# Reshaping a nanobody against a Frankia excisionase

The target was a DNA-binding protein of the excisionase family from an unclassified Frankia, possibly just one domain of the full protein. The binder was a 122-residue nanobody, numbered here sequentially along its chain rather than by an antibody scheme.

Target sequence: MAIPRLADAGPPPVLHSPEGGARQLGISRAQMFKLLATGEVASVKIGRLRRIPHGSLVAYVERLQTEQGAA

Starting nanobody: QVQLQESGGGLVQAGGSLRLSCAVSGSKSISIDYGWYRQAPGKQREFVASISSSQKQSYRDSVKGRFTISRDNAKNTVYLQMNSLKPEDTAVYYCNAFDDDDEDDSDDLLYWGQGTQVTVSS

Here is the predicted structure of the unmutated complex.
């Protein structure tokens, strides 16, 4: 699915849905849930809803860059 | 609400085999993925295997060829056949479920069992 660039522009959510977080990383929902299951992407709960702080997505990307860049 | 219960863990000699089972109950969609994860003391939980509602399997590289995940949808049970076990496979094994239903972005879509201990002696 092509997502319109800039047409959805606005401040990033403080908390993302798992689907929204997956879109931010360019991965599938199933891949996102694997990251959540291992704790590689940290999440919080609001009631029954699992939400991903924006910083958790950034931290994950930074860890990947460090791991692959240091190697 | 999905509930998961693992069984089949135990003590086994290196090179041996074990079969883990995960019984699934409660309300769930038909589009549900299952997985096995493991955690040794002092280590981060790691992915072992997963199986999608369409029977697509995925494995951690270190277990490929030794472990096989399968599911019996009629019995709502997931299995992990573990062959050629090594001491480094020693861990608590957790079954999980990911309910791939787009109905809501609910974190209730990610469910865990209580775990079953697998100990592989050399």
């Amino acid at each position: 699915m092509a997502i319109p660039r800039l047409a959805d522009a606005g401040p990033p959510p403080v908390l993302h849905s798992p689907e929204g977080g997956a879109r931010q990383l360019g991965i599938s929902r199933a891949q996102m849930f694997k990251l959540l299951a291992t704790g590689e992407v940290a999440s919080v709960k609001i009631g029954r809803l699992r939400r991903i702080p924006h910083g958790s997505l950034v931290a994950y990307v930074e860890r990947l860059q460090t791991e692959q860049g240091a190697a | 609400q999905v509930q998961l219960q693992e069984s089949g863990g135990g003590l086994v000699q290196a090179g041996g085999s074990l079969r883990l089972s995960c019984a699934v109950s409660g309300s769930k969609s038909i589009s549900i993925d299952y997985g096995w994860y493991r955690q040794a003391p002092g280590k981060q939980r790691e992915f072992v295997a997963s199986i999608s509602s369409s029977q697509k399997q995925s494995y951690r590289d270190s277990v490929k060829g030794r472990f096989t995940i399968s599911r019996d949808n009629a019995k709502n049970t997931v299995y992990l056949q573990m062959n050629s076990l090594k001491p480094e496979d020693t861990a608590v094994y957790y079954c999980n479920a990911f309910d791939d239903d787009d109905e809501d972005d609910s974190d209730d879509l990610l469910y865990w069992g209580q775990g079953t201990q697998v100990t592989v002696s050399s």

The site on the target combined a helical face, bearing R29, F33, K34, L36, A37 and T38, with a basic strand-and-loop region containing K45, R48, R50 and R51. P18 and the acidic E19 lay on another helix. The nanobody met this surface mainly through its framework and an aspartate-rich CDR3 loop.

Every structure and outcome below came from computational prediction, and none was tested in the lab. Each trial was compared with the parent sequence, meaning the best design up to that point. Changes always refer to the nanobody.

## Trial 1: D107->E

D107, in CDR3, only grazed the target's K45, R48 and L49. Lengthening it to glutamate was predicted to leave the stability of the complex about the same, so the parent sequence stayed. E107 still just brushed R48 and L49, and a new salt bridge between the binder's D105 and the target's R51 brought no clear benefit.

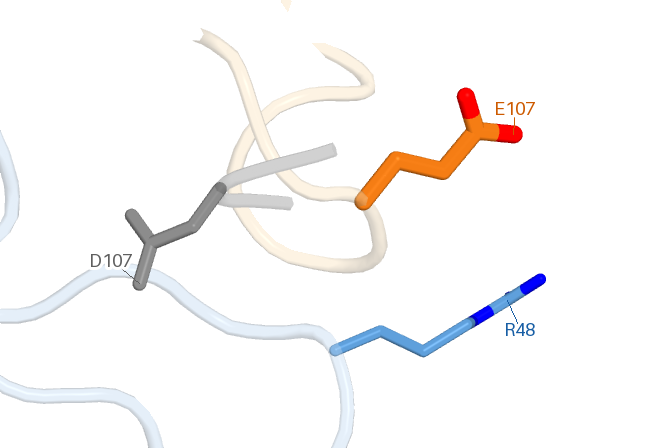
D107->E near target R48, with the old binder laid onto the new pose; in the close-ups, old side chains are gray, new ones orange and target residues blue. Here and below, any dashes link polar atoms that lie close in one sampled model; the description keeps to bonds found in a majority of the models.

## Trial 2: D101->E/S106->T/L110->M

Within CDR3, D101 had no lasting contact, S106 skimmed the target's R48 and L49, and L110 rested against F33 and L36. Together the changes made little difference to predicted stability and were not kept. E101 remained free, T106 leaned on P18, and M110 lay against F33 and A37. The binder's D108 lost its backbone hydrogen bond to R48, so gains and losses may have cancelled.

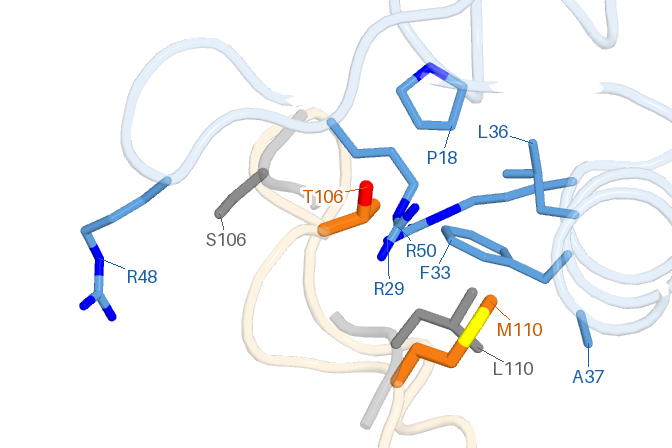
L110->M and S106->T among target residues including P18, F33, L36 and A37.

## Trial 3: S106->T/D107->Y/L110->R

S106 and D107 lightly touched the target around R48 and L49, while L110 covered F33 and L36. The combination was predicted to destabilize the complex, and no reliable pose emerged. Arginine at 110 was a plausible culprit, since it brought positive charge to a hydrophobic patch on a basic surface, but it was not tried alone.

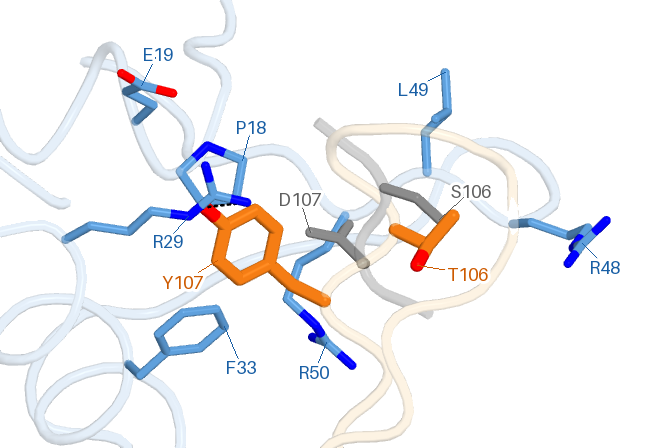
D107->Y and S106->T with target residues including P18, R48, L49 and R50.

## Trial 4: F98->E/D105->N/L110->M

F98, also in CDR3, lay against the target's R29, A30 and F33, and L110 against F33 and L36. D105 sat near the like-charged E19 and hydrogen-bonded to S17 and, through the backbone, R51. These changes were predicted to destabilize the complex, leaving its geometry uncertain. Methionine at 110 had been tolerated in trial 2, so suspicion fell on putting a charge beside F33 or removing one at 105.

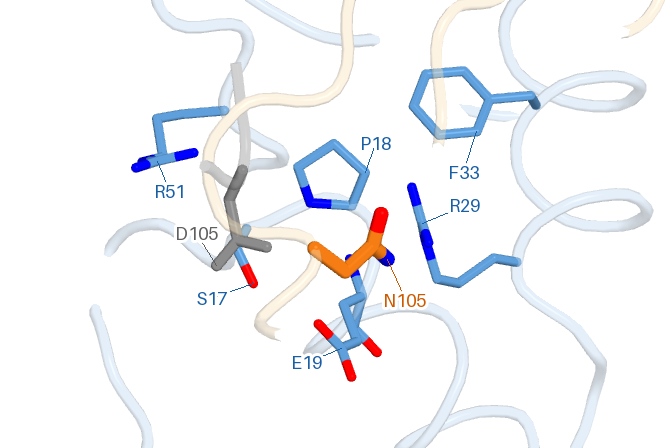
D105->N near target S17, E19 and R51, with the variant laid onto the earlier design's pose.

## Trial 5: F98->N/D102->G/L110->V

F98 and L110 both contacted the target's F33, while D102 sat close to the like-charged E19. This set was predicted to destabilize the complex, and the nanobody could not be placed with confidence. Any relief of repulsion at 102 may have been outweighed by a polar residue at 98 and a shorter one at 110, both reducing the hydrophobic cover over F33.

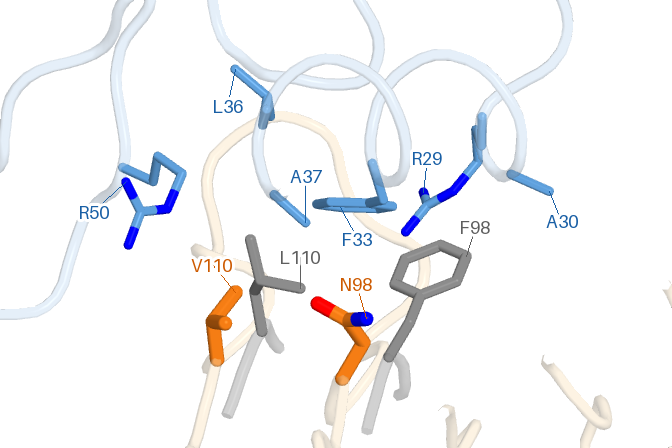
L110->V and F98->N with target residues including R29, A30, F33 and L36.

## Trial 6: D108->Q

D108 formed a backbone-to-backbone hydrogen bond with the target's R48. Glutamine here was predicted to destabilize the complex and gave no dependable pose. That bond does not explain the result, since glutamine has the same backbone. The negative charge may have mattered near the target's basic residues, or aspartate may have helped shape the loop.

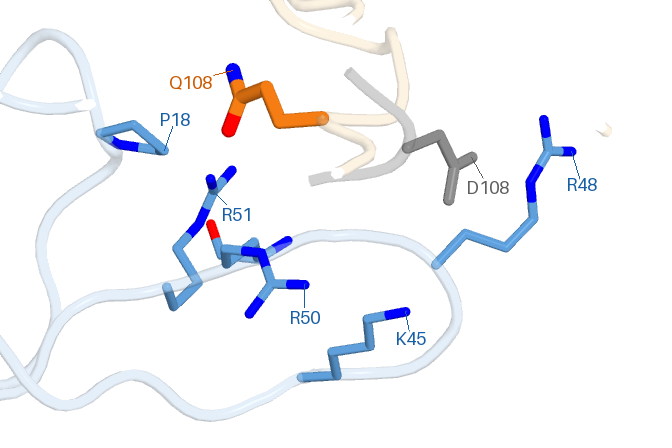
D108->Q with target P18, K45, R48, R50 and R51.

## Trial 7: D107->S/L109->F/L110->R

D107 lay at the fringe of the interface, L109 pressed on the target's F33, and L110 on F33 and L36. The prediction was a destabilized complex with no well-defined arrangement. As in trial 3, an acid was lost at 107 and an arginine added at 110, which probably suited the basic target poorly. The part played by F109 could not be separated.

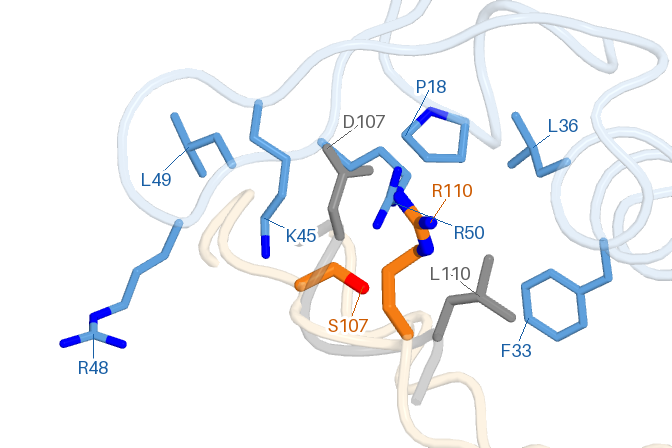
D107->S and L110->R among target residues including F33, L36, R48 and R50.

## Trial 8: N96->R

N96, at the base of CDR3, made only glancing contact with the target's A37. Arginine was predicted to destabilize the complex, and the pose became uncertain. A long, charged side chain may have lacked room where the nanobody met the target's helix.

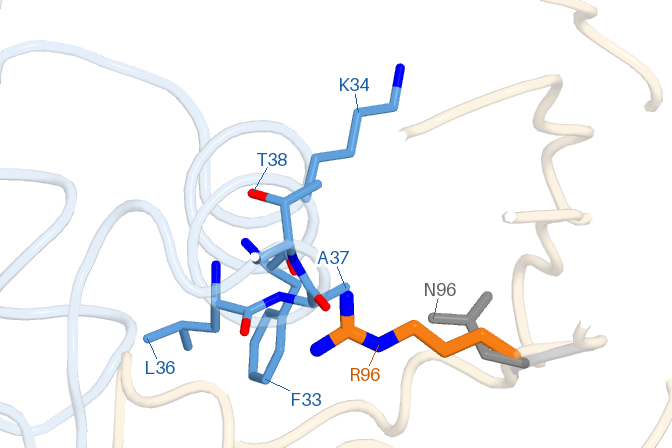
N96->R near target F33, K34 and A37, with the variant laid onto the earlier design's pose.

## Trial 9: S50->R/D100->R/D107->F

S50, in CDR2, hydrogen-bonded to the target's K34. D100 formed a salt bridge with R29, and D107 made only faint contacts. The trio was predicted to destabilize the complex, with no trustworthy pose. Charge repulsion was a likely cause, because both new arginines replaced partners of positive target residues.

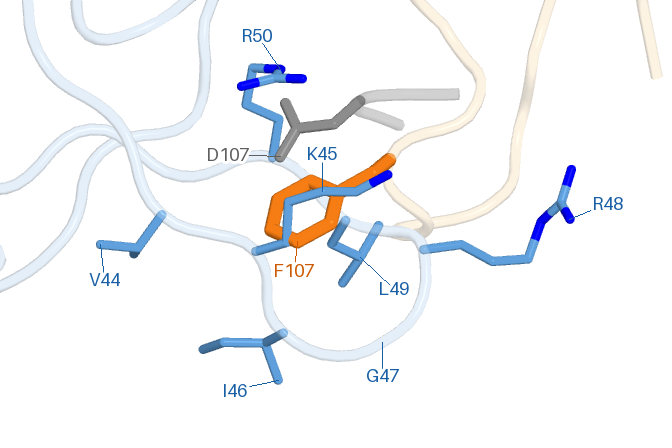
D107->F near target K45, R48 and L49, with the variant laid onto the earlier design's pose.

## Trial 10: L109->Q

L109 rested on the target's F33. Glutamine in its place was predicted to stabilize the complex, and this variant became the parent sequence. Q109 lay against P18 and hydrogen-bonded to the backbone of R50. A polar side chain could apparently engage the target's strand in a way that leucine could not.

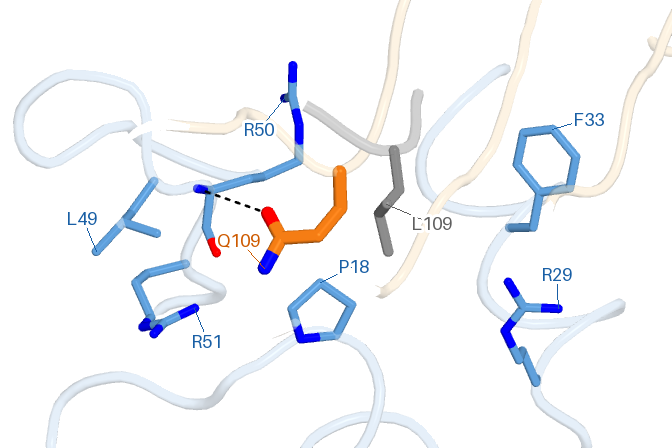
L109->Q with target residues including P18, F33 and R50.

## Trial 11: F98->Y/D101->E/D102->P

In the new parent sequence, F98 touched the target's P18, R29 and F33 and made a backbone hydrogen bond to R29. D101 had no steady partner, and D102 remained near E19. The changes were predicted to destabilize the complex, and no convincing pose was found. E101 had been tolerated in trial 2, leaving tyrosine's added hydroxyl or proline's backbone constraint as likelier causes.

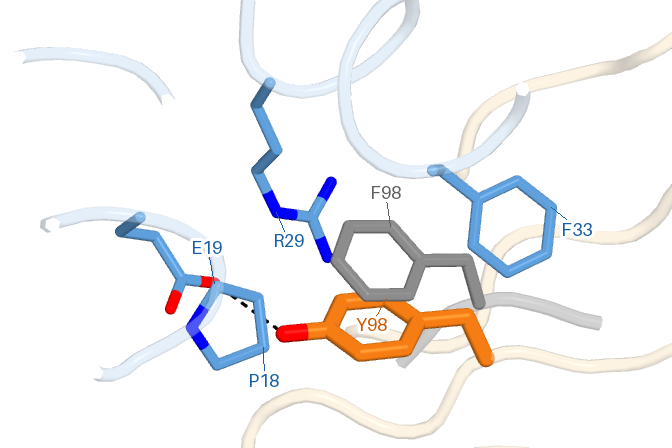
F98->Y with target P18, E19, R29 and F33.

## Trial 12: N96->F

N96 now sat against the target's F33. Phenylalanine was predicted to destabilize the complex severely, and the binding geometry was unresolved. With both arginine and phenylalanine faring poorly, the position seemed to have little room for bulk, whether charged or hydrophobic.

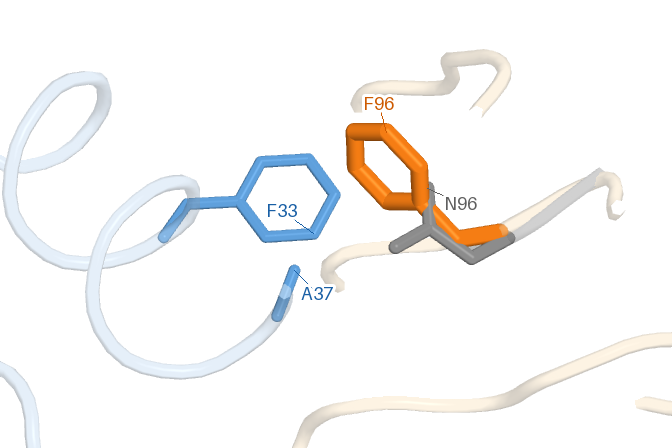
N96->F near target F33 and A37, with the variant laid onto the earlier design's pose.

## Trial 13: S106->N

S106 had no persistent contact with the target in this parent sequence. With asparagine, predicted stability was essentially unchanged, and the change was dropped. N106 merely grazed E19, probably too lightly to matter.

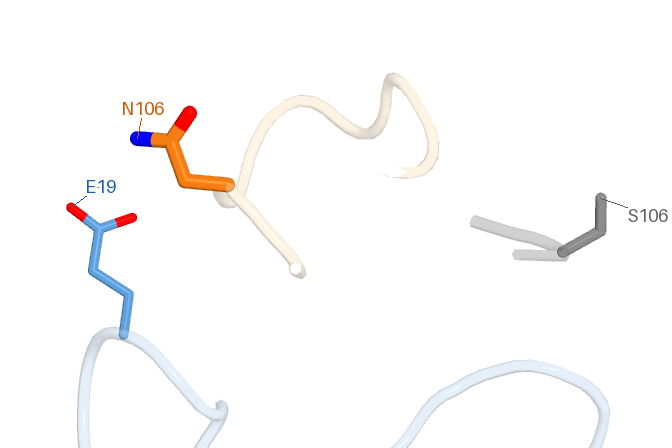
S106->N near target E19, with the old binder laid onto the new pose.

## Trial 14: S31->D

S31, in CDR1, made a backbone hydrogen bond to the target's R29. Aspartate was predicted neither to stabilize nor to destabilize the complex appreciably, and was not adopted. D31 kept the same bond, but its new charge formed no salt bridge with the arginine.

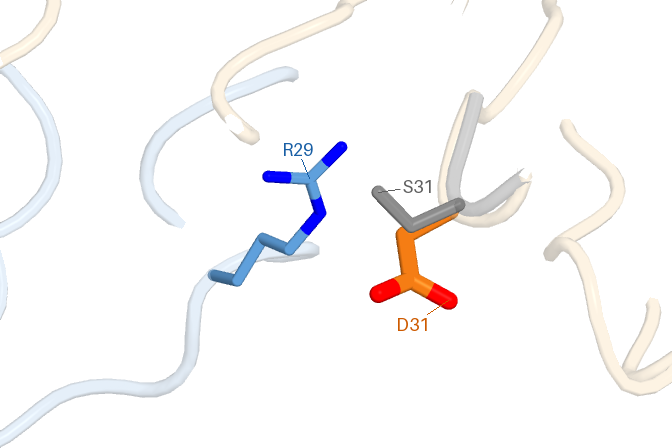
S31->D beside target R29.

## Trial 15: S31->N

The same serine, with its backbone bond to R29, was replaced by asparagine. The complex was predicted to be about as stable as before, so serine stayed. The bond persisted with N31 too, suggesting that the choice among these small polar side chains mattered little.

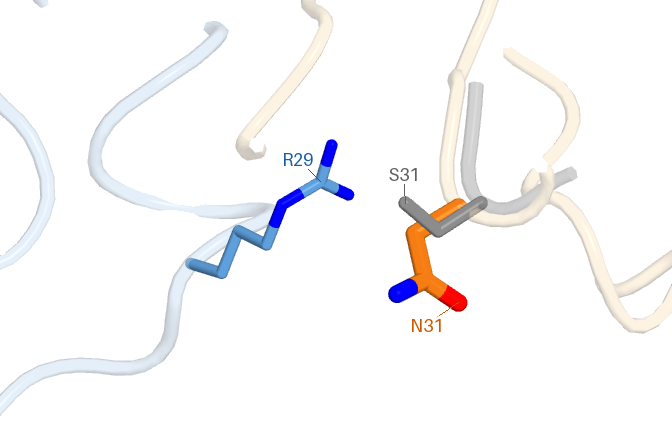
S31->N beside target R29.

## Trial 16: F98->V/D100->Y/Q109->D

F98 contacted the target's P18, R29 and F33. D100 lay against R29 and formed a salt bridge with it, but was also near the like-charged E19. Q109 touched P18 and bonded to the backbone of R50. Together the changes were predicted to stabilize the complex greatly, and all were carried into the parent sequence.

V98 kept contact with F33, while Y100 lay across R29 and F33. D109 nestled against R50 and formed salt bridges with K45 and R50, and the binder's D107 settled onto L49. The smaller valine may have made room for the ring at 100, while the acid at 109 matched the basic strands. No variant isolated these effects, so the credit belonged to the set.

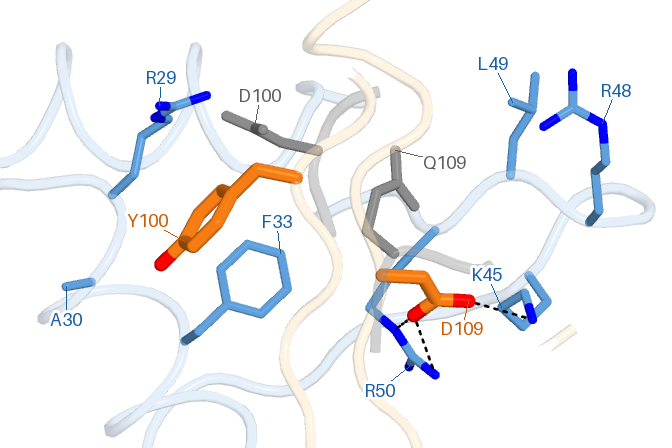
Q109->D and D100->Y with target residues including R29, F33, K45 and R50.

## Trial 17: L110->M

L110 now lay against the target's F33, A37 and R50. Methionine was predicted to stabilize the complex, and it joined the parent sequence. M110 retained those contacts and also reached L36, probably because its longer, flexible chain fitted the patch more fully. It had brought no gain in trials 2 and 4, where the surrounding loop differed and other changes came with it.

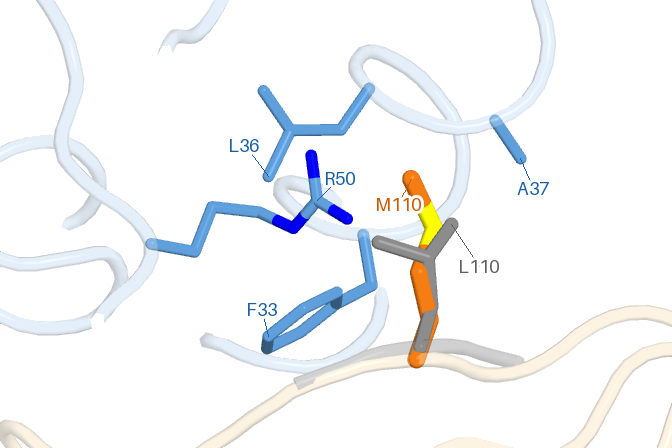
L110->M with target F33, L36, A37 and R50.

## Trial 18: V98->Y

V98 sat against the target's F33. Tyrosine was predicted to destabilize the complex sharply, so valine was retained. Y98 contacted R29 and F33, but the binder's Y100 lost its hold on F33. The two rings seemed to compete for the same surface, although that could not explain trial 11, where 100 was still aspartate.

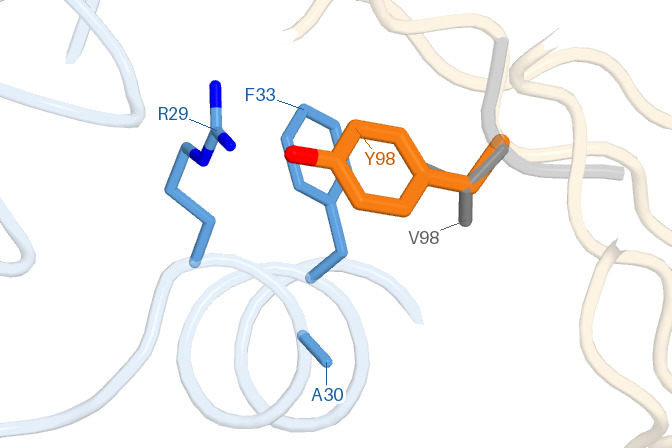
V98->Y with target R29, A30 and F33.

## What the predictions favor

The best design came from trial 17 and differed from the start by F98->V/D100->Y/L109->D/L110->M. It was predicted to form a far more stable complex, with a confidently modelled interface.

Final nanobody: QVQLQESGGGLVQAGGSLRLSCAVSGSKSISIDYGWYRQAPGKQREFVASISSSQKQSYRDSVKGRFTISRDNAKNTVYLQMNSLKPEDTAVYYCNAVDYDDEDDSDDDMYWGQGTQVTVSS

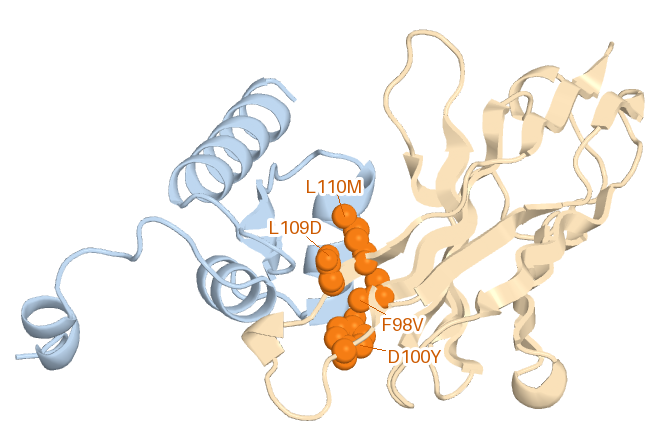
The whole final complex, with the target pale blue, the binder pale orange and side chains that differ from the start shown as orange spheres.

The predictions favored hydrophobic cover over the target's F33: a compact valine at binder position 98, a tyrosine at 100 that also lay along R29, and a flexible methionine at 110 reaching L36, A37 and R50. Around that patch they favored acids, with D109 pairing with the target's K45 and R50, and D105 and D108 with R29, even though D105 remained near E19.

The unchanged framework held the rest of the helix, with the binder's Y37, Q44 and W112 meeting A37 and T38, and F47 lying on K34. In the final model, S58 of CDR2 hydrogen-bonded to K34, and S106 made a backbone hydrogen bond to R51. The small polar swaps tried at 31 and 106 offered no advantage.

The predictions argued against bulk at 96, glutamine in place of D108, and tyrosine at 98 alongside Y100. Every variant that added an arginine also fared worse, though most carried other changes. Overall, they favored a binder that fitted closely around F33 and offered negative charge to the basic residues nearby.